Q: How does a nanobody grip a site that mixes greasy side chains, charged groups and exposed backbone, when any polar atom it buries needs a partner to replace water? Here the site spans a helix, a loop and a strand of the archaeal sulfurtransferase complex subunit TusC.

Target: MMDFTERKVLILVSNKPFGKITAAEGWRAAVGMFGMDHESQLLFIGDGVYGLMKDQDIVPIRMFKSTFESFDGIISASKKSLEERNIDASEIFEEVQILEEAEVAKTLIENEVIISF

Starting nanobody: QVQLVESGGALVQPGGSLRLSCAASGFISSIRSMRWYRQAPGKEREWVAGILIPEGYTSYEDSVKGRFTISRDDARNTVYLQMNSLKPEDTAVYYCAALAFLPDDPAIFELYWGQGTQVTVSS

Folding the sequences together gives this model.
Amino acid sequence: MMDFTERKVLILVSNKPFGKITAAEGWRAAVGMFGMDHESQLLFIGDGVYGLMKDQDIVPIRMFKSTFESFDGIISASKKSLEERNIDASEIFEEVQILEEAEVAKTLIENEVIISF
Amino acid sequence: QVQLVESGGALVQPGGSLRLSCAASGFISSIRSMRWYRQAPGKEREWVAGILIPEGYTSYEDSVKGRFTISRDDARNTVYLQMNSLKPEDTAVYYCAALAFLPDDPAIFELYWGQGTQVTVSS
Repeated sequence: MMDFTERKVLILVSNKPFGKITAAEGWRAAVGMFGMDHESQLLFIGDGVYGLMKDQDIVPIRMFKSTFESFDGIISASKKSLEERNIDASEIFEEVQILEEAEVAKTLIENEVIISF
Repeated sequence: QVQLVESGGALVQPGGSLRLSCAASGFISSIRSMRWYRQAPGKEREWVAGILIPEGYTSYEDSVKGRFTISRDDARNTVYLQMNSLKPEDTAVYYCAALAFLPDDPAIFELYWGQGTQVTVSS
């Protein structure tokens, strides 16, 4: 599609991070969308929510996360996914918006492009 | 790989009702949501409503909540937009769109568009 219009891009992270490169891929993609003049947000669901744990080696993601946040990028996680994995809100990054199922569905529906990791 | 055909657009009076239909064909197993967008003259295209496939969760833009209902007929691969209590500001070309994964890279989902159907709300 030939398109010069800004796009709403959802970076959907549903897979558990395996190592440094995999952990950073979603964050890097989300930052890259702002560099392409697209609006982007991150949504973590399923096993992807493990990527939001405070108790992790943050070095692979630190620069991308900081940069994404400097663009006022929205970071969201599924409440259902956290509860199913017994992860409390205090165990994940404080900047994360925790979404009910209806809000997750709205996010999946409102974005024009989804790139999943 | 997904083709969409809208129908049902018409001229209606304020307060009236109308039902739009969107039939999907082609690579329908790749579809993860169906949506309605609209574009009024001189304005940007805007999202109106959507439904997740297969889960069936729905969502609506604030200005249409309570007046519009999106629904799905799985057997016919068709979604509908029931529009009630229509107002002049609902006048637009309404587009059906499907979010579907790419055949060559199923991690990437993009919109496929129908041709549009005109809805005019006027006395």

A: Comparing nanobody mutations with the incumbent, the best design so far, shows which chemistry fits. All structures and binding changes here are computed from modelled interfaces, not measured. Numbering is sequential along each chain.

Q: The first trial is Arg35Asn, in CDR1. The arginine hydrogen-bonds to the backbone of target Leu108, Ile109 and Asn111, and rests against Ile109. What happens?

A: The mutation is predicted to be very harmful, leaving no reliable binding pose. Asparagine probably cannot reach the backbone at the end of the target helix.

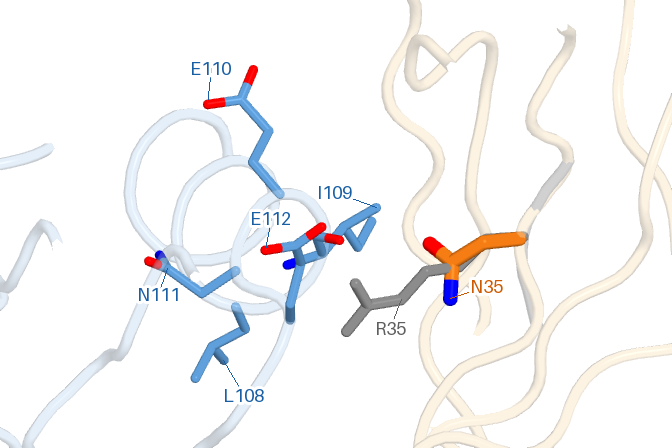
Arg35Asn laid onto the earlier pose, with the old side chain gray, the new one orange and target Leu108 through Glu112 blue. Here and below, any dashes link polar atoms that lie close in one sampled model; the text goes by what most predictions agree on, which may be fewer bonds.

Q: What about Leu111Glu in CDR3, where the leucine lies against target Glu112?

A: A far weaker binder is expected, with no dependable pose. Placing one negative charge beside another may contribute, as may losing leucine's nonpolar surface.

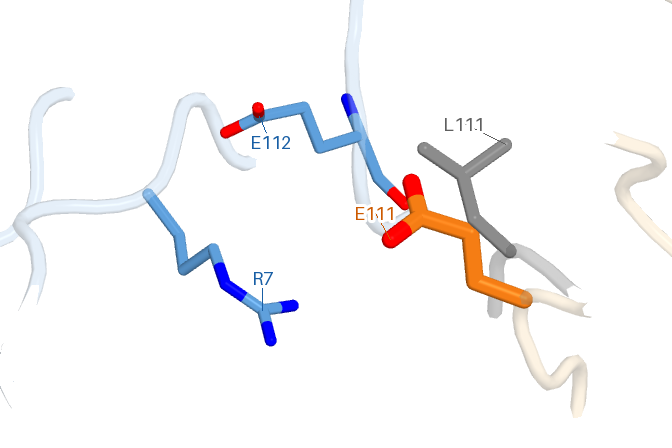
Leu111Glu laid onto the earlier pose, with target Arg7 and Glu112.

Q: Next is Leu52Gln + Phe109Leu. Binder Leu52 touches target Ala105, Leu108 and Ile109, while binder Phe109 meets target Ile114 through packing and a backbone hydrogen bond.

A: The pair is predicted to be very harmful, and the complex becomes uncertain. Polar glutamine could suit the hydrophobic helix face poorly, but the two effects cannot be separated.

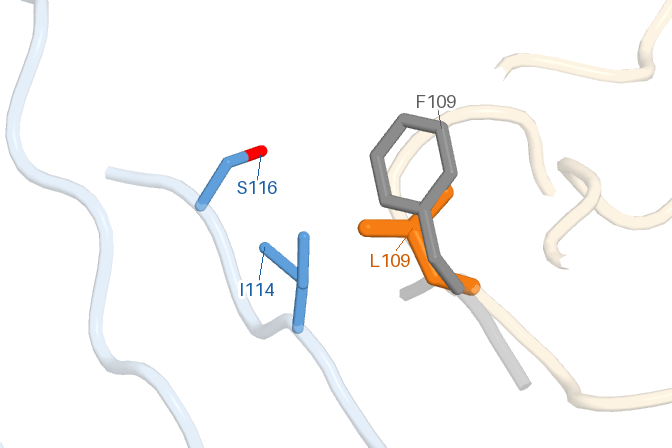
Phe109Leu laid onto the earlier pose, with target Ile114 and Ser116.

Q: And Ala107Asn in CDR3? The alanine hydrogen-bonds to target Ser116 through its backbone.

A: This is predicted to be helpful, and the variant becomes the incumbent. Asparagine keeps the backbone bonds and adds a side-chain hydrogen bond to the same serine, which likely secures the loop against the target strand.

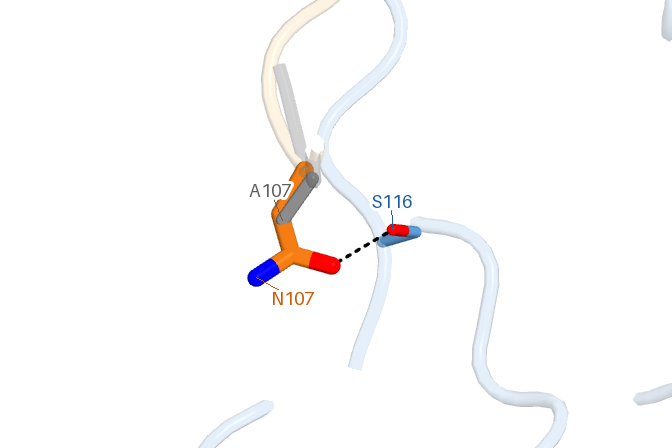
Ala107Asn with target Ser116.

Q: How does Leu52Phe + Tyr57Asn fare in CDR2? The leucine sits on target Ala105, Leu108 and Ile109, and the tyrosine on target Ala102 and Ala105.

A: It is expected to be a much weaker binder, with no trustworthy placement. Phenylalanine might crowd the helix, or asparagine might be too polar for the alanines.

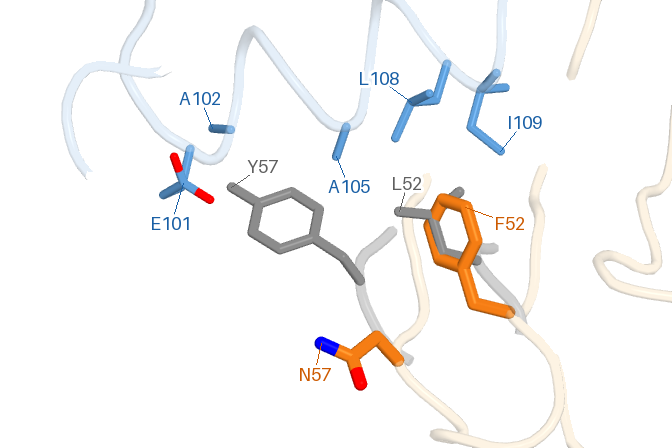
Leu52Phe + Tyr57Asn with target Ala102, Ala105, Leu108 and Ile109.

Q: Gly50Pro changes a CDR2 glycine that only grazes target Ile109. What follows?

A: It is predicted to be harmless, without displacing the incumbent. The pose shifts: proline contacts target Ala105 and Ile109, and binder Trp47, Glu55 and Tyr57 reach target Lys106, Ile45 and Lys80, respectively. However, binder Arg35 loses its bonds to target Ile109 and Asn111, and binder Leu52 leaves that isoleucine. Gains and losses appear to cancel.

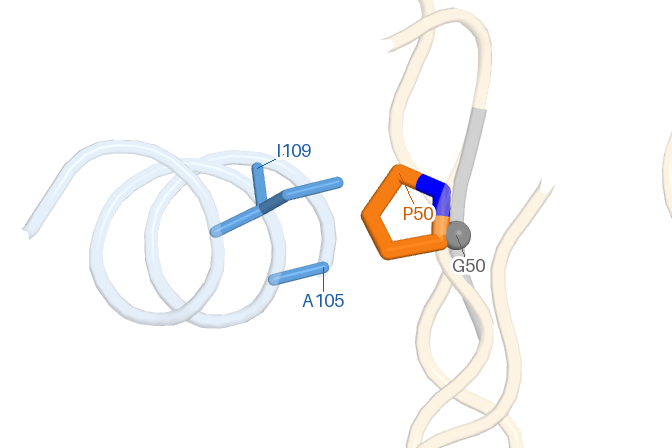
Gly50Pro with target Ala105 and Ile109, the old binder laid onto the new pose.

Q: What does Arg35Leu do, replacing the arginine that bonds to the backbone of target Leu108, Ile109 and Asn111?

A: The prediction is a far weaker binder without a settled pose. Leucine's side chain cannot donate hydrogen bonds. Together with the asparagine result, this suggests that the position needs both reach and donors, perhaps also positive charge.

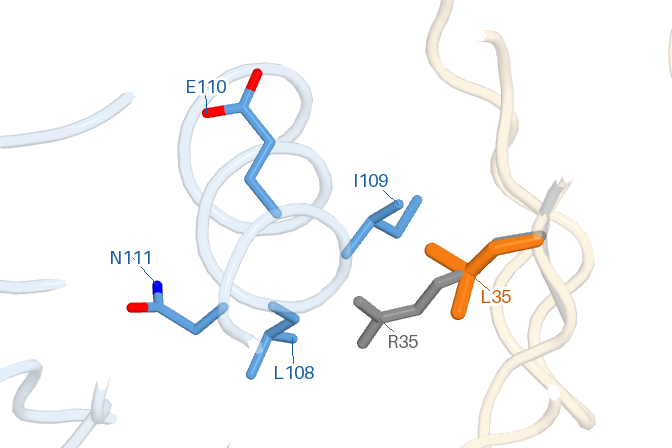
Arg35Leu laid onto the earlier pose, with target Leu108 through Asn111.

Q: Consider Ser59Gly + Leu99Phe. The serine, in CDR2, touches target Lys106, and the leucine, in CDR3, touches target Ile114.

A: Together they are predicted to be very harmful, and no clear interface emerges. Glycine may loosen the binder's backbone, or the aromatic ring may be too bulky beside the target strand.

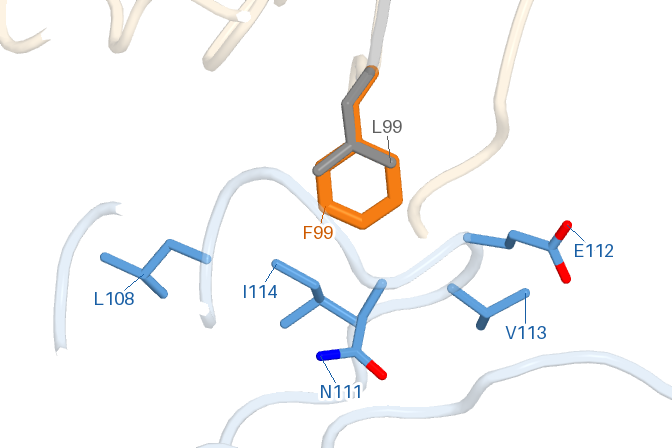
Leu99Phe laid onto the earlier pose, with target Leu108 and Asn111 through Ile114.

Q: What of Tyr57Leu, where the tyrosine covers target Ala102 and Ala105?

A: A stronger binder is expected, so Leu57 joins Asn107 in the incumbent. Leucine retains only the contact with target Ala105, so added contacts do not explain the gain. A smaller nonpolar group may simply sit more comfortably there.

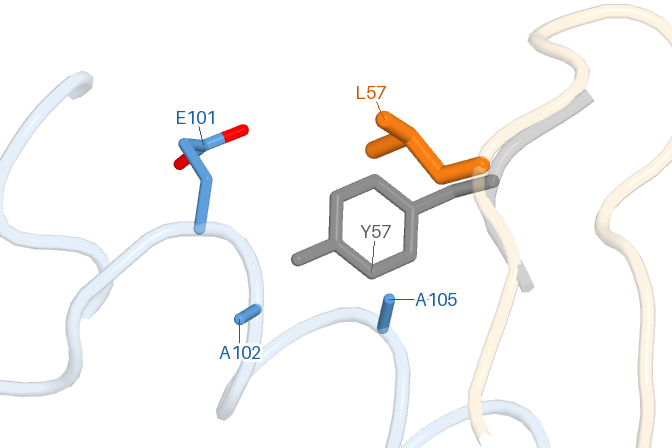
Tyr57Leu with target Glu101, Ala102 and Ala105.

Q: Pro54Arg alters a CDR2 residue with no consistent target contact. Does it matter?

A: It is predicted to be harmless, and the incumbent stays. Arginine finds no lasting partner either, presumably because the position lies outside the interface.

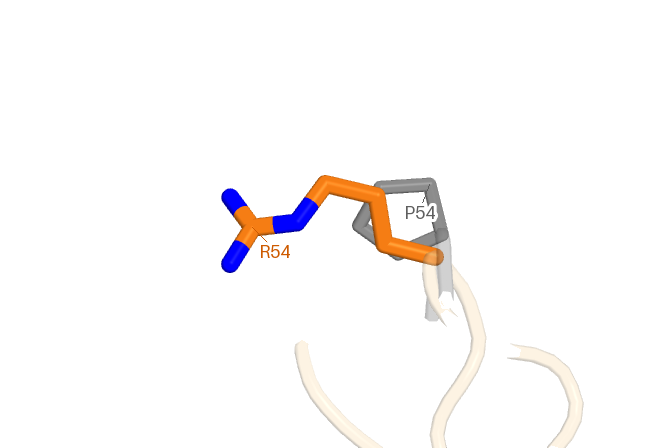
Pro54Arg, with no target residue near enough to draw.

Q: Now Gly50Gln + Asn107Gln. The glycine skims target Ile109, and the asparagine bonds to target Ser116 through backbone and side chain.

A: This variant is expected to be a much weaker binder, and its pose is unreliable. Glutamine may not fit the glycine's space, or its extra carbon relative to asparagine may misplace the amide.

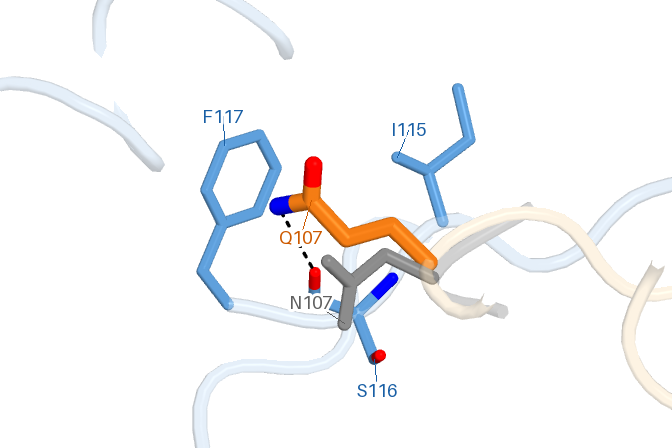
Asn107Gln with target Ile115, Ser116 and Phe117.

Q: And Ile51Val + Ser59Glu? The isoleucine hardly reaches target Ile109, while the serine leans on target Lys106.

A: The combination is predicted to be very harmful, with no convincing pose. Glutamate near lysine might promise a salt bridge, but that takes suitable geometry. Valine could also disturb the packing that supports CDR2.

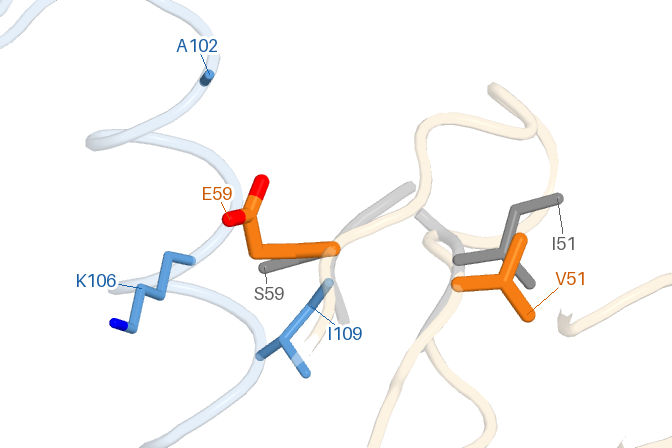
Ile51Val + Ser59Glu with target Ala102, Lys106 and Ile109.

Q: Leu111Arg puts a positive charge where leucine contacts target Glu112. How does that go?

A: A far weaker binder is predicted, one that cannot be placed with confidence. Since both charges fare badly here, leucine's shape and nonpolar surface probably matter more than charge pairing.

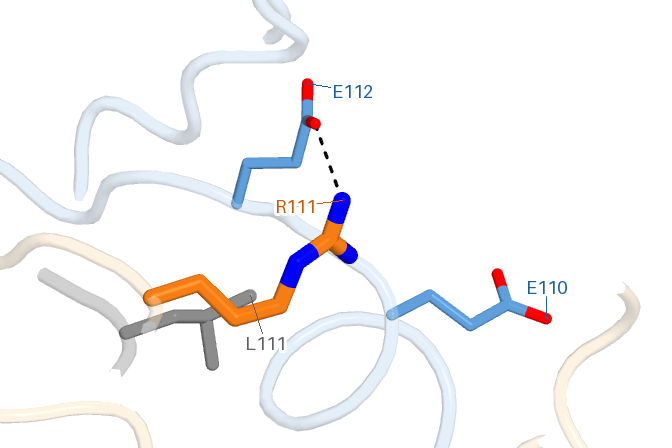
Leu111Arg with target Glu110 and Glu112.

Q: What about Leu57Tyr + Asn107Ser? The leucine touches target Ala105, and the asparagine hydrogen-bonds to target Ser116.

A: That is predicted to be harmful. Tyrosine still meets the alanine, and serine bonds through its backbone, but asparagine's side-chain bond is gone. Two earlier gains are removed, so both mutations plausibly contribute.

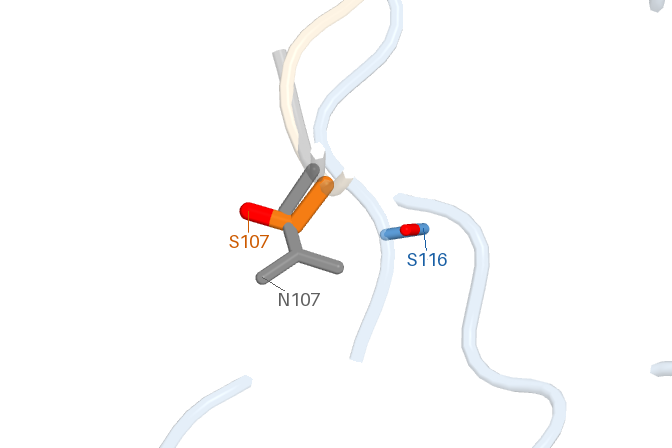
Asn107Ser with target Ser116.

Q: Phe109Gly removes a ring that lies on target Ile114, at a position also paired with that residue's backbone. What is the result?

A: It is predicted to be harmless, though it is not carried forward. The backbone bond survives, and binder Phe101 now contacts target Ile114, perhaps standing in for the missing ring.

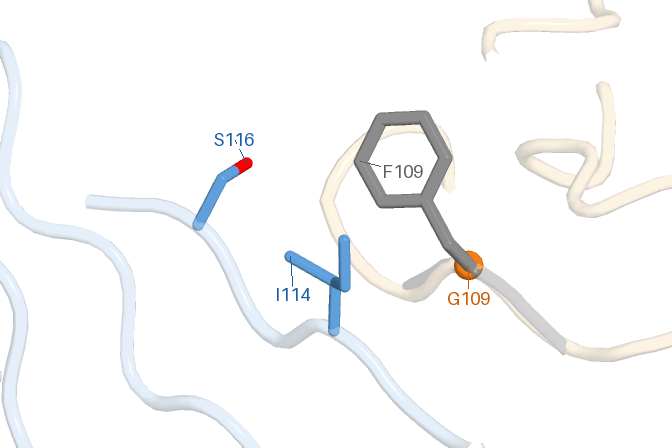
Phe109Gly with target Ile114 and Ser116.

Q: Take Pro54Arg + Leu99Phe. The proline has no regular partner, and the leucine presses against target Ile114.

A: The pair is predicted to be very harmful, leaving the pose unresolved. Because Pro54Arg alone makes little difference, Leu99Phe is the likely cause, possibly through crowding.

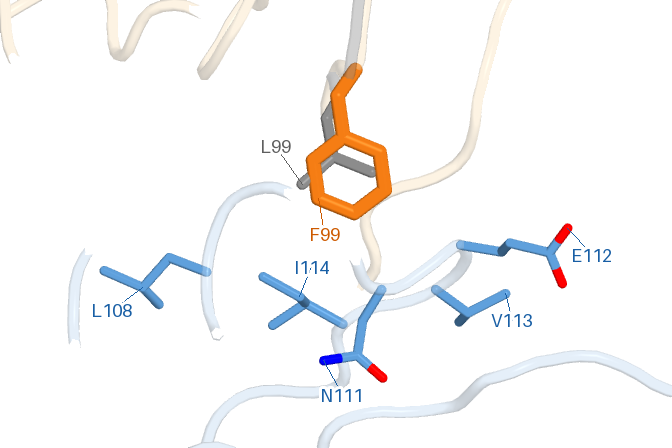
Leu99Phe with target Leu108 and Asn111 through Ile114.

Q: How about Asn107His + Leu111His, replacing the asparagine bonded to target Ser116 and the leucine beside target Glu112?

A: A much weaker binder is expected, with no credible pose. That fits the other replacements of binder Leu111, although histidine could also upset the bonding to the target serine.

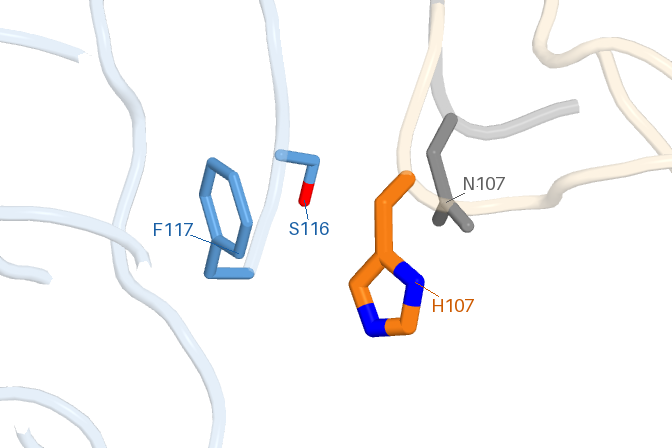
Asn107His with target Ser116 and Phe117.

Q: Then Arg35Met + Phe109Tyr? The arginine holds the backbone of target Leu108, Ile109 and Asn111, and the phenylalanine pairs with target Ile114.

A: These are predicted to be very harmful, and the interface is uncertain. Methionine is long but lacks arginine's donors, a likely explanation, though tyrosine's share is unknown.

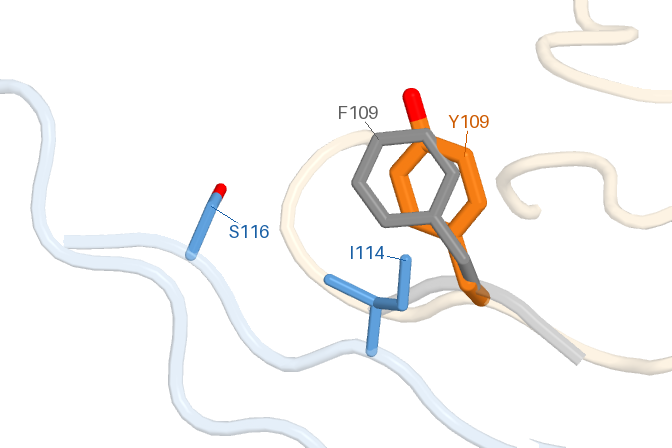
Phe109Tyr laid onto the earlier pose, with target Ile114 and Ser116.

Q: What happens with Leu57Ala + Phe101Ala? The leucine rests on target Ala105, and the phenylalanine, in CDR3, has no persistent target contact.

A: The pair is predicted to be helpful and enters the incumbent. Binder Ala57 only brushes target Ala105 and Ile109, and binder Ala101 has no steady partner. Elsewhere, binder Ile108 gains contact with target Ile115, and binder Glu110 with target Val113. Less bulk may let CDR3 settle along the strand, but neither mutation can be credited alone.

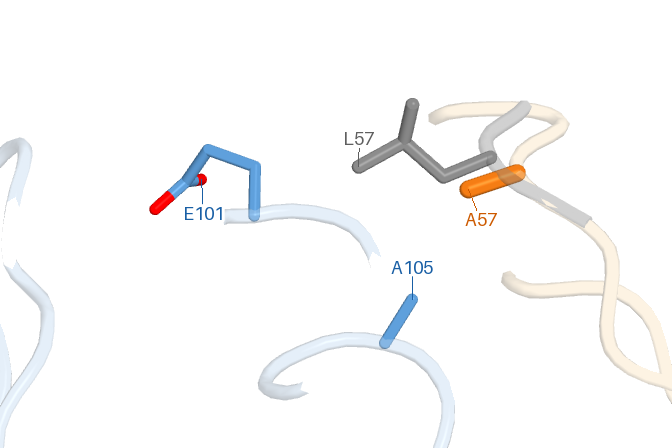
Leu57Ala with target Glu101 and Ala105.

Q: Which design is best overall?

A: The one carrying Tyr57Ala + Phe101Ala + Ala107Asn. It is expected to be a far stronger binder than the start, and its interface is modelled with confidence.

Its sequence: QVQLVESGGALVQPGGSLRLSCAASGFISSIRSMRWYRQAPGKEREWVAGILIPEGATSYEDSVKGRFTISRDDARNTVYLQMNSLKPEDTAVYYCAALAALPDDPNIFELYWGQGTQVTVSS

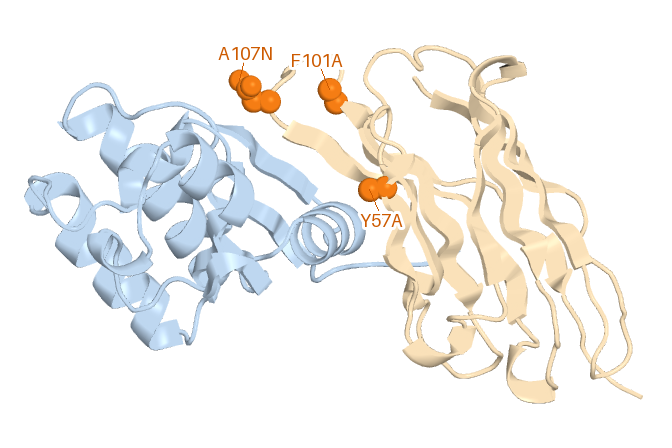
The final complex, with the target pale blue, the binder pale orange and the side chains that differ from the start as orange spheres.

Q: So what does this target want from a binder?

A: The predictions favor hydrogen bonds to the target's backbone, surrounded by modestly sized nonpolar groups. At the helix end, they favor binder Arg35, whose long side chain reaches the backbone of three residues. Along the strand, binder positions 107 and 109 pair with target Ser116 and Ile114. Asparagine at 107 adds a side-chain bond, whereas the ring at 109 appears dispensable.

For packing, they favor binder Leu99 on target Ile114 and binder Leu111 on target Glu112, with binder Ile108 and Glu110 extending the strand contact. On the helix, the best design retains binder Trp47, Leu52 and Ser59, though the first is never varied and the others change only in pairs. At binder position 57, a nonpolar residue smaller than tyrosine seems preferable.

The predictions argue against replacing binder Arg35, putting either charge at 111 and, probably, enlarging 99 to an aromatic ring.